Substitutions in a nanobody against a bacterial YkoF domain

A small serine, near the end of a helix and next to a phenylalanine, lies at the heart of this site on the bacterial thiamin/hydroxymethyl pyrimidine-binding YkoF putative domain-containing protein. Structures and binding effects here all came from a prediction model, with nothing measured.

Target: MLITAQFSIYPLKVENYGDYVYDTVRIVKSFGLDVTVGPTSSVTYGDSELIFKAFNEVMRQFEGKVHFVFVITLSNACPKP

Starting nanobody: QVQLVESGGGLVQAGGSLRLSCAASGFISSDDIMWWYRQAPGKEREWVAAIILRDGDSWYADSVKGRFTISRDNAKNTVYLQMNSLKPEDTAVYYCNVLSFARPRYDDDYWGQGTQVTVSA

Backbone model:
């Protein structure tokens, strides 16, 4: 189904947290999803199965490298960004 | 620095098949993601398919699902795009790309030179 996903990632106990934030956006884009980057979060729009696959890959890429909090808000009611 | 070389394009009649290759040289990690995109004249580029080198997990644009298959050969640092049931709408220059997570970073967005695919009616 088509959804809007707002997302942000918070790497814990690292000085280079900006690199992880940047990598998260790059991963989502590599799934063919457009990403609008905001000051505190990013937004993507697309098929829910593809978006969840992208988010799962973000978590897999960071597994064993950094602890994080990944905040995701999903809606099927938002207009296309 | 990573270099990507696409090959395997050509002229084919509708309904035909082609297999594209994307050979990477330089440092490639098994965590890297490689993908194909295409661009027809006067159109924006279109994402086609991606593969994670680690496990071969892959996904496709709706326009090519069921017709195209992406695969990899990690021993050769090469990904392939098998294109079946080709349509004139598939006519484009096909490019591959790699998303590298190496530290220190090399290139964030590295593109090959492309290979032409032309599908005649």
């Amino acid at each position: 189904m088509l959804i809007t996903a707002q997302f942000s990632i918070y790497p814990l106990k690292v000085e280079n947290y900006g690199d992880y934030v940047y990598d998260t956006v790059r991963i989502v884009k590599s799934f063919g999803l457009d990403v609008t980057v905001g000051p505190t979060s990013s937004v993507t729009y697309g098929d829910s199965e593809l978006i969840f696959k992208a988010f799962n890959e973000v978590m897999r890429q960071f597994e064993g490298k950094v602890h994080f909090v990944f905040v995701i808000t999903l809606s099927n009611a938002c207009p296309k960004p | 620095q990573v270099q990507l070389v696409e090959s395997g394009g050509g002229l084919v009649q509708a309904g035909g098949s082609l297999r594209l290759s994307c050979a990477a040289s330089g440092f490639i990690s098994s965590d890297d993601i490689m993908w194909w995109y295409r661009q027809a004249p006067g159109k924006e580029r279109e994402w086609v398919a991606a593969i994670i080198l680690r496990d071969g997990d892959s996904w496709y644009a709706d326009s090519v699902k069921g017709r195209f298959t992406i695969s990899r050969d990690n021993a050769k640092n090469t990904v392939y795009l098998q294109m079946n049931s080709l349509k004139p709408e598939d006519t484009a220059v096909y490019y591959c790309n790699v998303l590298s997570f190496a530290r220190p970073r090399y290139d964030d967005d590295y593109w090959g030179q492309g290979t032409q695919v032309t599908v005649s009616a």

Numbering runs sequentially along each chain, without an antibody scheme. In the starting model, the nanobody's I33, W35 and W47 surrounded that serine, target S30. CDR2 reached toward target K53, E57 and R60, while CDR3 lay along target D19 to I27. Each candidate was built from, and compared with, the best design so far.

1. W59→Y in CDR2 was predicted to be beneficial. Tyrosine covered the same target residues as tryptophan, F31, L50 and K53, while binder D108 lost its salt bridge to target R26. The smaller ring may have fitted this partly hydrophobic patch better, though the contacts did not explain the gain. Y59 was carried forward.

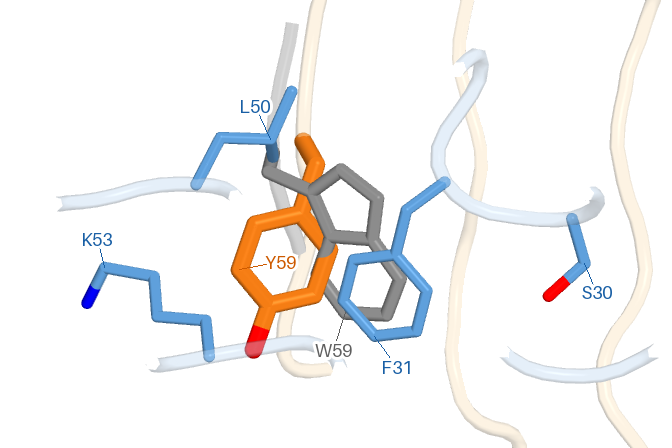
W59→Y beside target S30, F31, L50 and K53, with the old side chain gray, the new one orange and target residues blue. Here and below, any dashes link polar atoms that lie close in one sampled model; the discussion ignores those that don't recur across predictions.

2. A50→P in CDR2 sent computed binding sharply down. Alanine had only grazed target S30, yet with proline the model could not place the nanobody reliably. Proline lacks a backbone NH and probably distorted the strand supporting the loop.

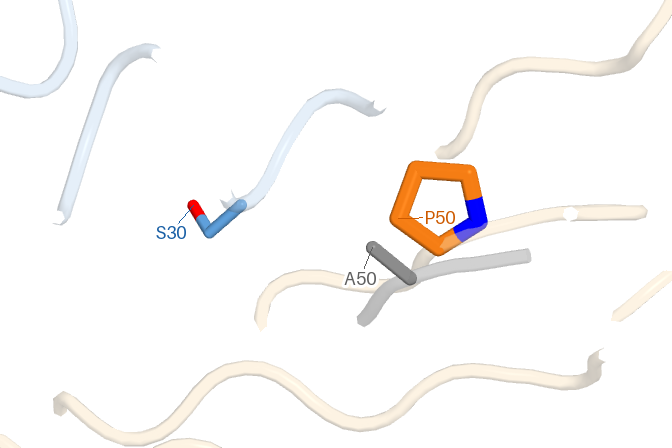
A50→P near target S30.

3. R54→N in CDR2 decreased predicted affinity. Arginine had formed a salt bridge with target E57, despite the like charge of target R60 nearby. Asparagine merely brushed R60, and binder D31 also lost its bridge to target K65. Pairing with E57 apparently outweighed any repulsion.

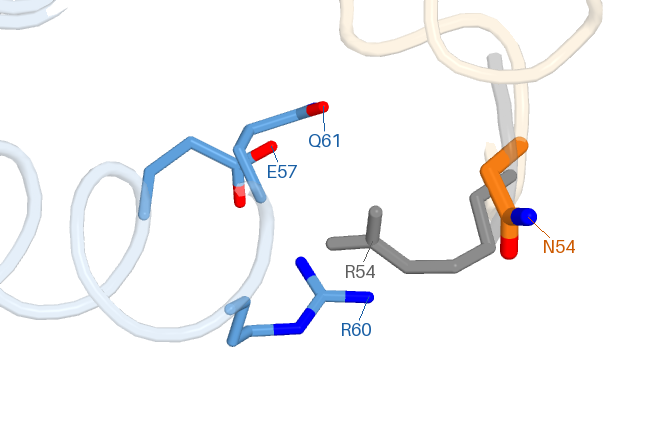
R54→N with target E57, R60 and Q61.

4. D31→N in CDR1 was predicted to be neutral. The backbone hydrogen bond to target Q61 survived, but the salt bridge to target K65 disappeared, as did one between binder R105 and target D23. Neither seemed essential. D31 stayed.

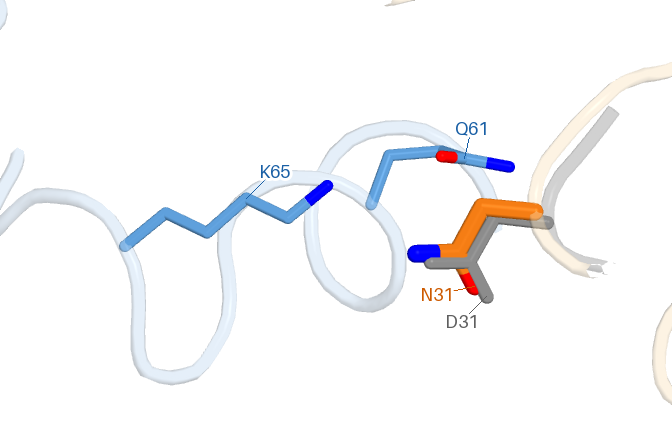
D31→N with target Q61 and K65.

5. L99→Q in CDR3 was predicted to be very harmful. Leucine had rested against target R26, and glutamine left no dependable model of the complex. Arginine's long stem offers a nonpolar surface, which an amide would plausibly cover less well.

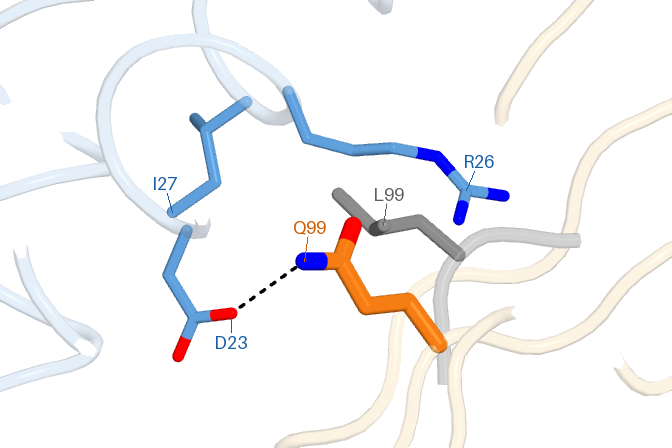
L99→Q near target D23, R26 and I27.

6. I33→F in CDR1 made the nanobody less likely to bind, by the model. Isoleucine had lightly touched target I27, S30, F31, E57 and Q61. Phenylalanine pressed more firmly against S30, F31 and E57, and the bridge from binder R105 to target D23 was lost. The ring may have crowded this spot.

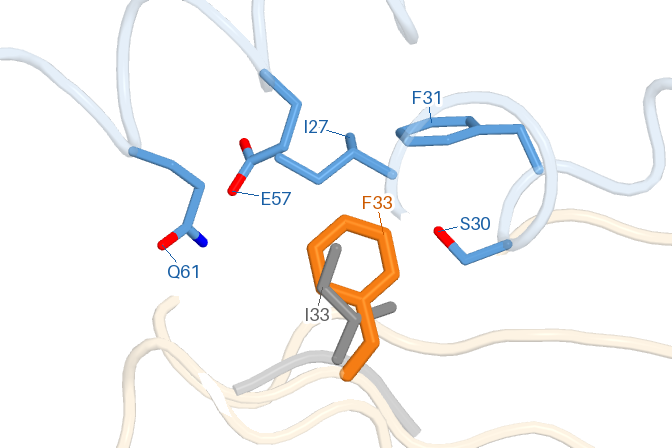
I33→F among target I27, S30, F31, E57 and Q61.

7. I33→T was predicted to be strongly deleterious. Isoleucine's light contacts gave way to an uncertain docking. Threonine keeps the branched shape but is smaller and polar, so, taken with phenylalanine, it suggested a need for a medium-sized hydrophobic side chain.

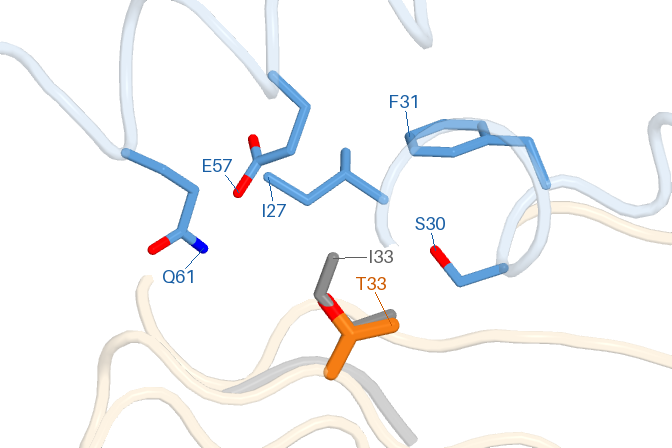
I33→T among target I27, S30, F31, E57 and Q61.

8. D31→S left computed binding about level. Like asparagine, serine kept the backbone bond to target Q61 and gave up the K65 bridge, with binder R105 again releasing target D23. A backbone interaction can tolerate such side-chain changes. The substitution was not kept.

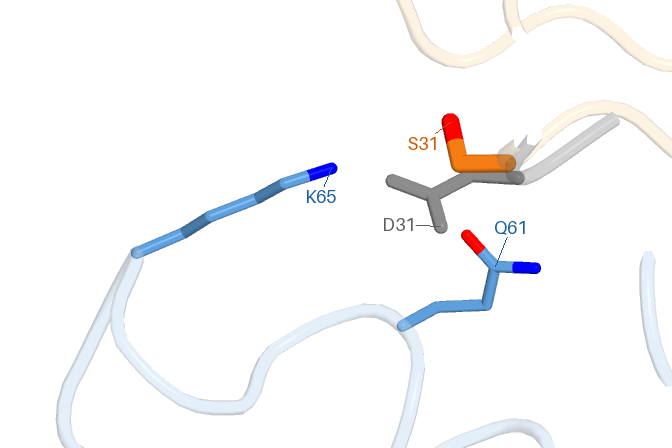
D31→S with target Q61 and K65.

9. L99→R caused a large decrease in predicted affinity. No convincing binding mode emerged. Replacing leucine's nonpolar contact with a positive charge beside target R26 could have added repulsion to the polarity problem suggested by glutamine.

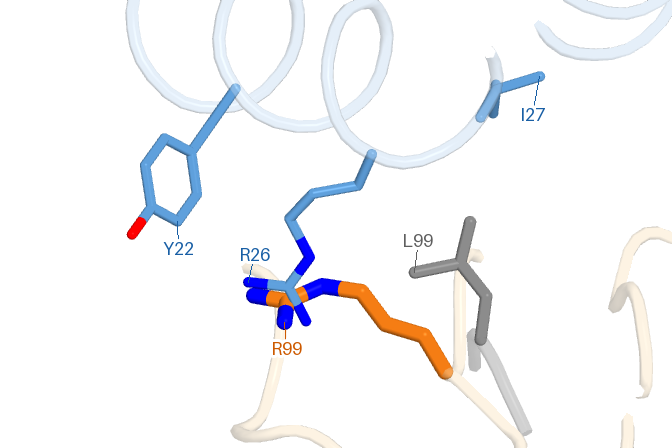
L99→R laid onto the earlier design's pose, near target Y22, R26 and I27.

10. Y59→L was predicted to be harmful. Leucine still met target F31, L50 and K53, and binder D57 even gained a salt bridge to K53. The contacts alone did not explain the drop, but a flat ring, preferably tyrosine's, may cover this patch better than a branched chain.

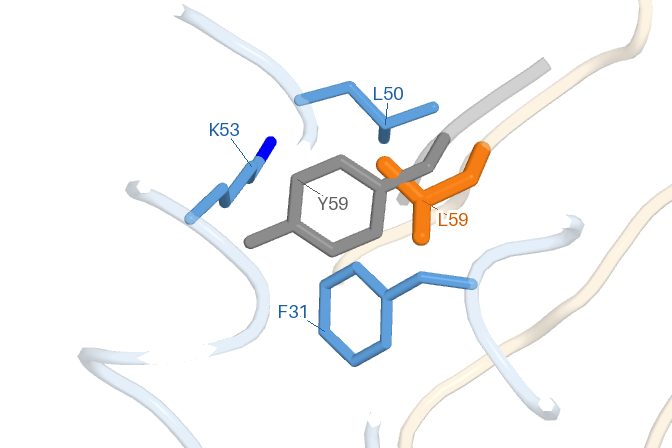
Y59→L against target F31, L50 and K53.

11. R103→I in CDR3 was predicted to be harmless. Arginine had only skimmed target N16 and Y20, and isoleucine made no consistent contact. There was apparently little to lose here, but with no gain either, R103 remained.

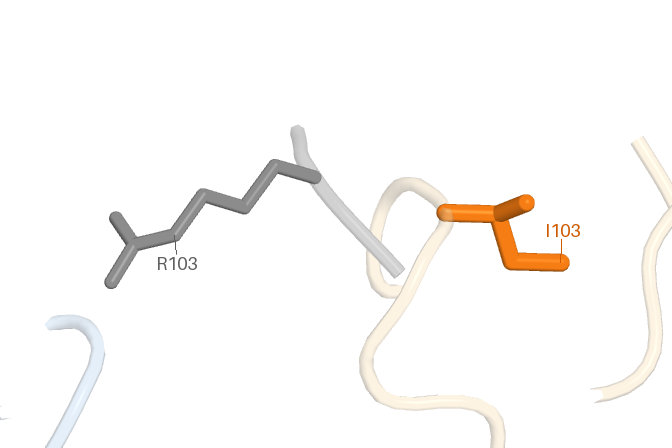
R103→I, with the old binder laid onto the new pose and no target residue close enough to draw.

12. L99→H made binding far less likely, by the model. Once again, replacing the leucine against target R26 left the complex poorly defined. Amide, guanidinium and imidazole all shared this result, pointing to a need for nonpolar character or for leucine's particular shape.

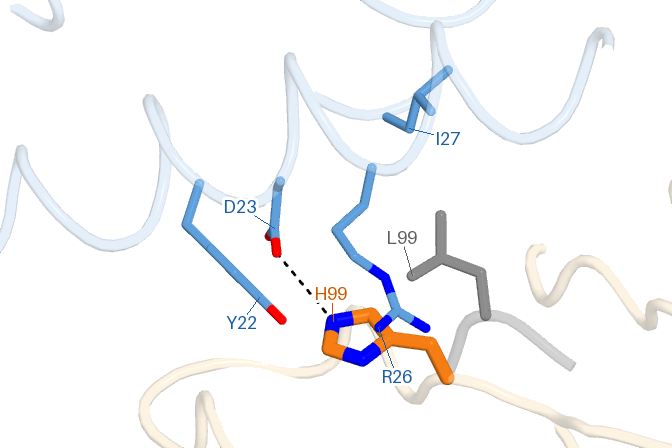
L99→H near target Y22, D23, R26 and I27.

13. R105→N in CDR3 drove computed binding down. Arginine had lain against target D19 and D23, bridging to D23, whereas asparagine held no lasting contact. The nanobody shifted, and framework W47 lost its hydrogen bond to the target S30 backbone and its contact with F31. New contacts from binder I33, W35 and W47 did not compensate, and D31 let go of target K65. The long cationic side chain probably helped hold the orientation.

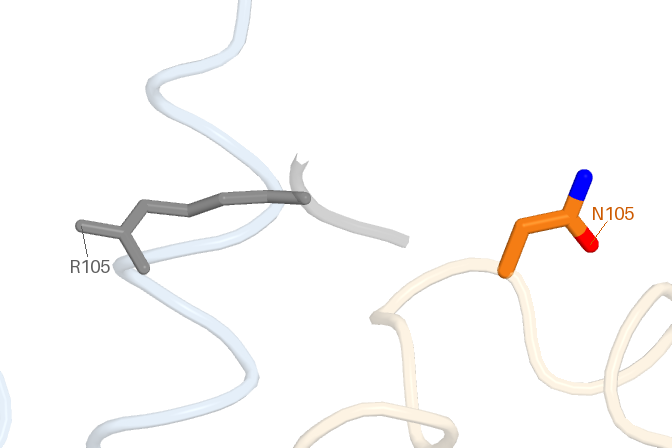
R105→N, with the old binder laid onto the new pose and no target residue close enough to draw.

14. A50→G had little effect on predicted affinity. Alanine's faint contact with target S30 vanished, suggesting that the methyl group had contributed little and that proline's penalty had another source. Alanine was retained.

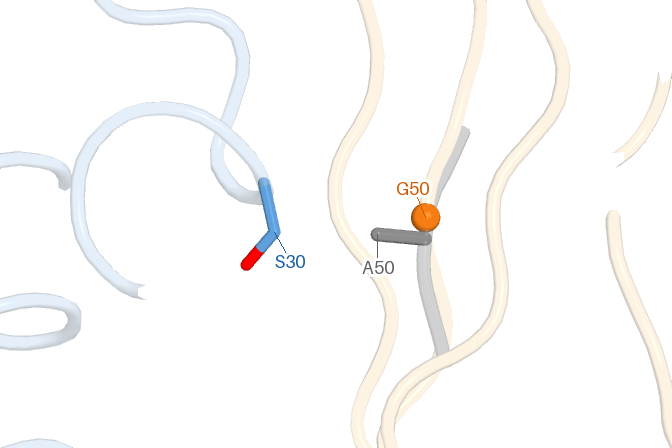
A50→G near target S30.

15. W35→V in CDR1 was predicted to be highly beneficial. Tryptophan had leaned on target S30, which valine scarcely reached. Meanwhile binder W47 settled against S30, and binder R105 against target Y22. Removing the bulky indole may have let the surrounding surfaces seat better. This candidate, with V35 and Y59, became the best design so far.

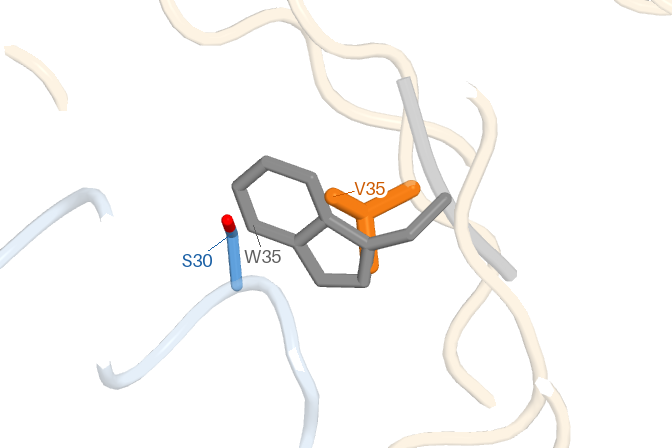
W35→V beside target S30.

16. D57→W in CDR2 was predicted to be deleterious. Aspartate had been in marginal contact with target R60, and tryptophan lay directly against it. The added contact perhaps could not replace a negative charge near the target's basic K53 and R60.

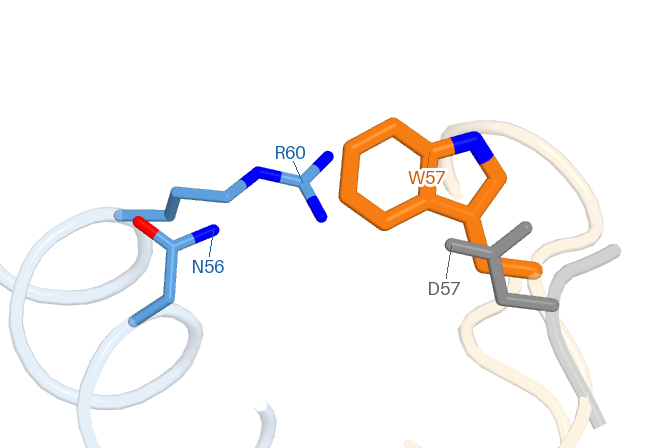
D57→W near target N56 and R60.

17. R103→Y left the nanobody about as likely to bind, by the model. By then, arginine contacted target Y20 and bridged to D23. Tyrosine spread across target D19, Y20, D23, F62 and K65 and hydrogen-bonded to D23. Binder F101 and R105 gained backbone hydrogen bonds to target K65 and D19, respectively, but the salt bridges from binder D31 to K65 and R105 to D19 broke. Gains and losses seemingly cancelled, and R103 stayed.

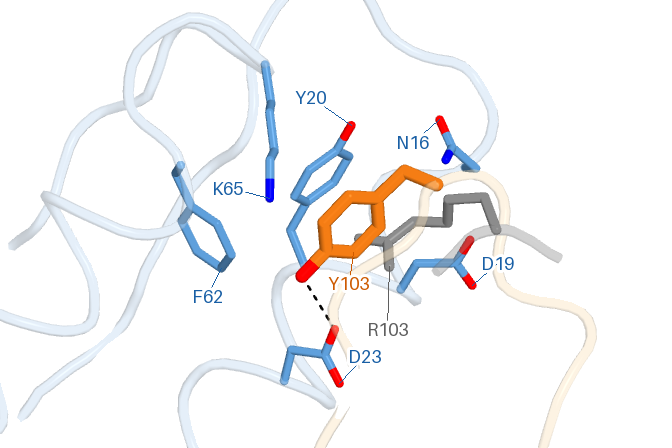
R103→Y among target N16, D19, Y20, D23, F62 and K65.

18. A50→N increased predicted affinity. Where alanine had hardly reached target S30, asparagine nestled against it and hydrogen-bonded to its backbone. Carbonyls near a helix end often have spare bonding capacity, which probably suited this short amide. N50 was kept.

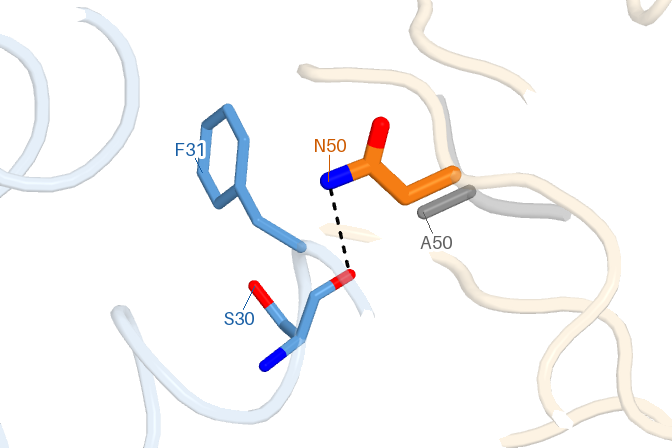
A50→N with target S30 and F31.

The best design overall was W35→V + A50→N + W59→Y. It had a confidently modelled interface and much better predicted binding than the start.

Final nanobody: QVQLVESGGGLVQAGGSLRLSCAASGFISSDDIMVWYRQAPGKEREWVANIILRDGDSYYADSVKGRFTISRDNAKNTVYLQMNSLKPEDTAVYYCNVLSFARPRYDDDYWGQGTQVTVSA

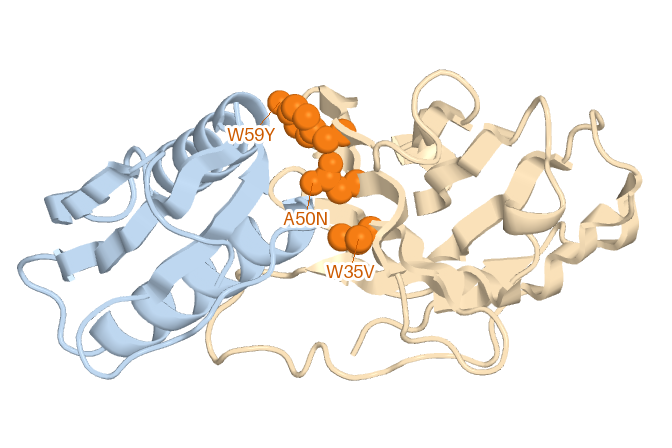
The final complex, target pale blue and binder pale orange, with side chains that differ from the start as orange spheres.

For this target, the predictions favored a close, uncrowded fit around its S30 and F31. On the binder, that meant a small valine at 35, a medium hydrophobe at 33, asparagine at 50 joining W47 in bonding to the S30 backbone, and tyrosine at 59 over target F31, L50 and K53. They also favored leucine at 99 against target R26, where the neighboring binder residues S100, F101 and D108 made contacts that were never tested by substitution.

Around that center, the preferred charges were binder R54 facing target E57, R105 near target D19 and D23, and D57 toward the basic patch. Binder positions 31 and 103 tolerated the substitutions tried. The predictions argued against polar residues at 33 or 99, proline at 50, leucine at 59, and bulky rings at 33, 35 or 57, even where those rings made more contact.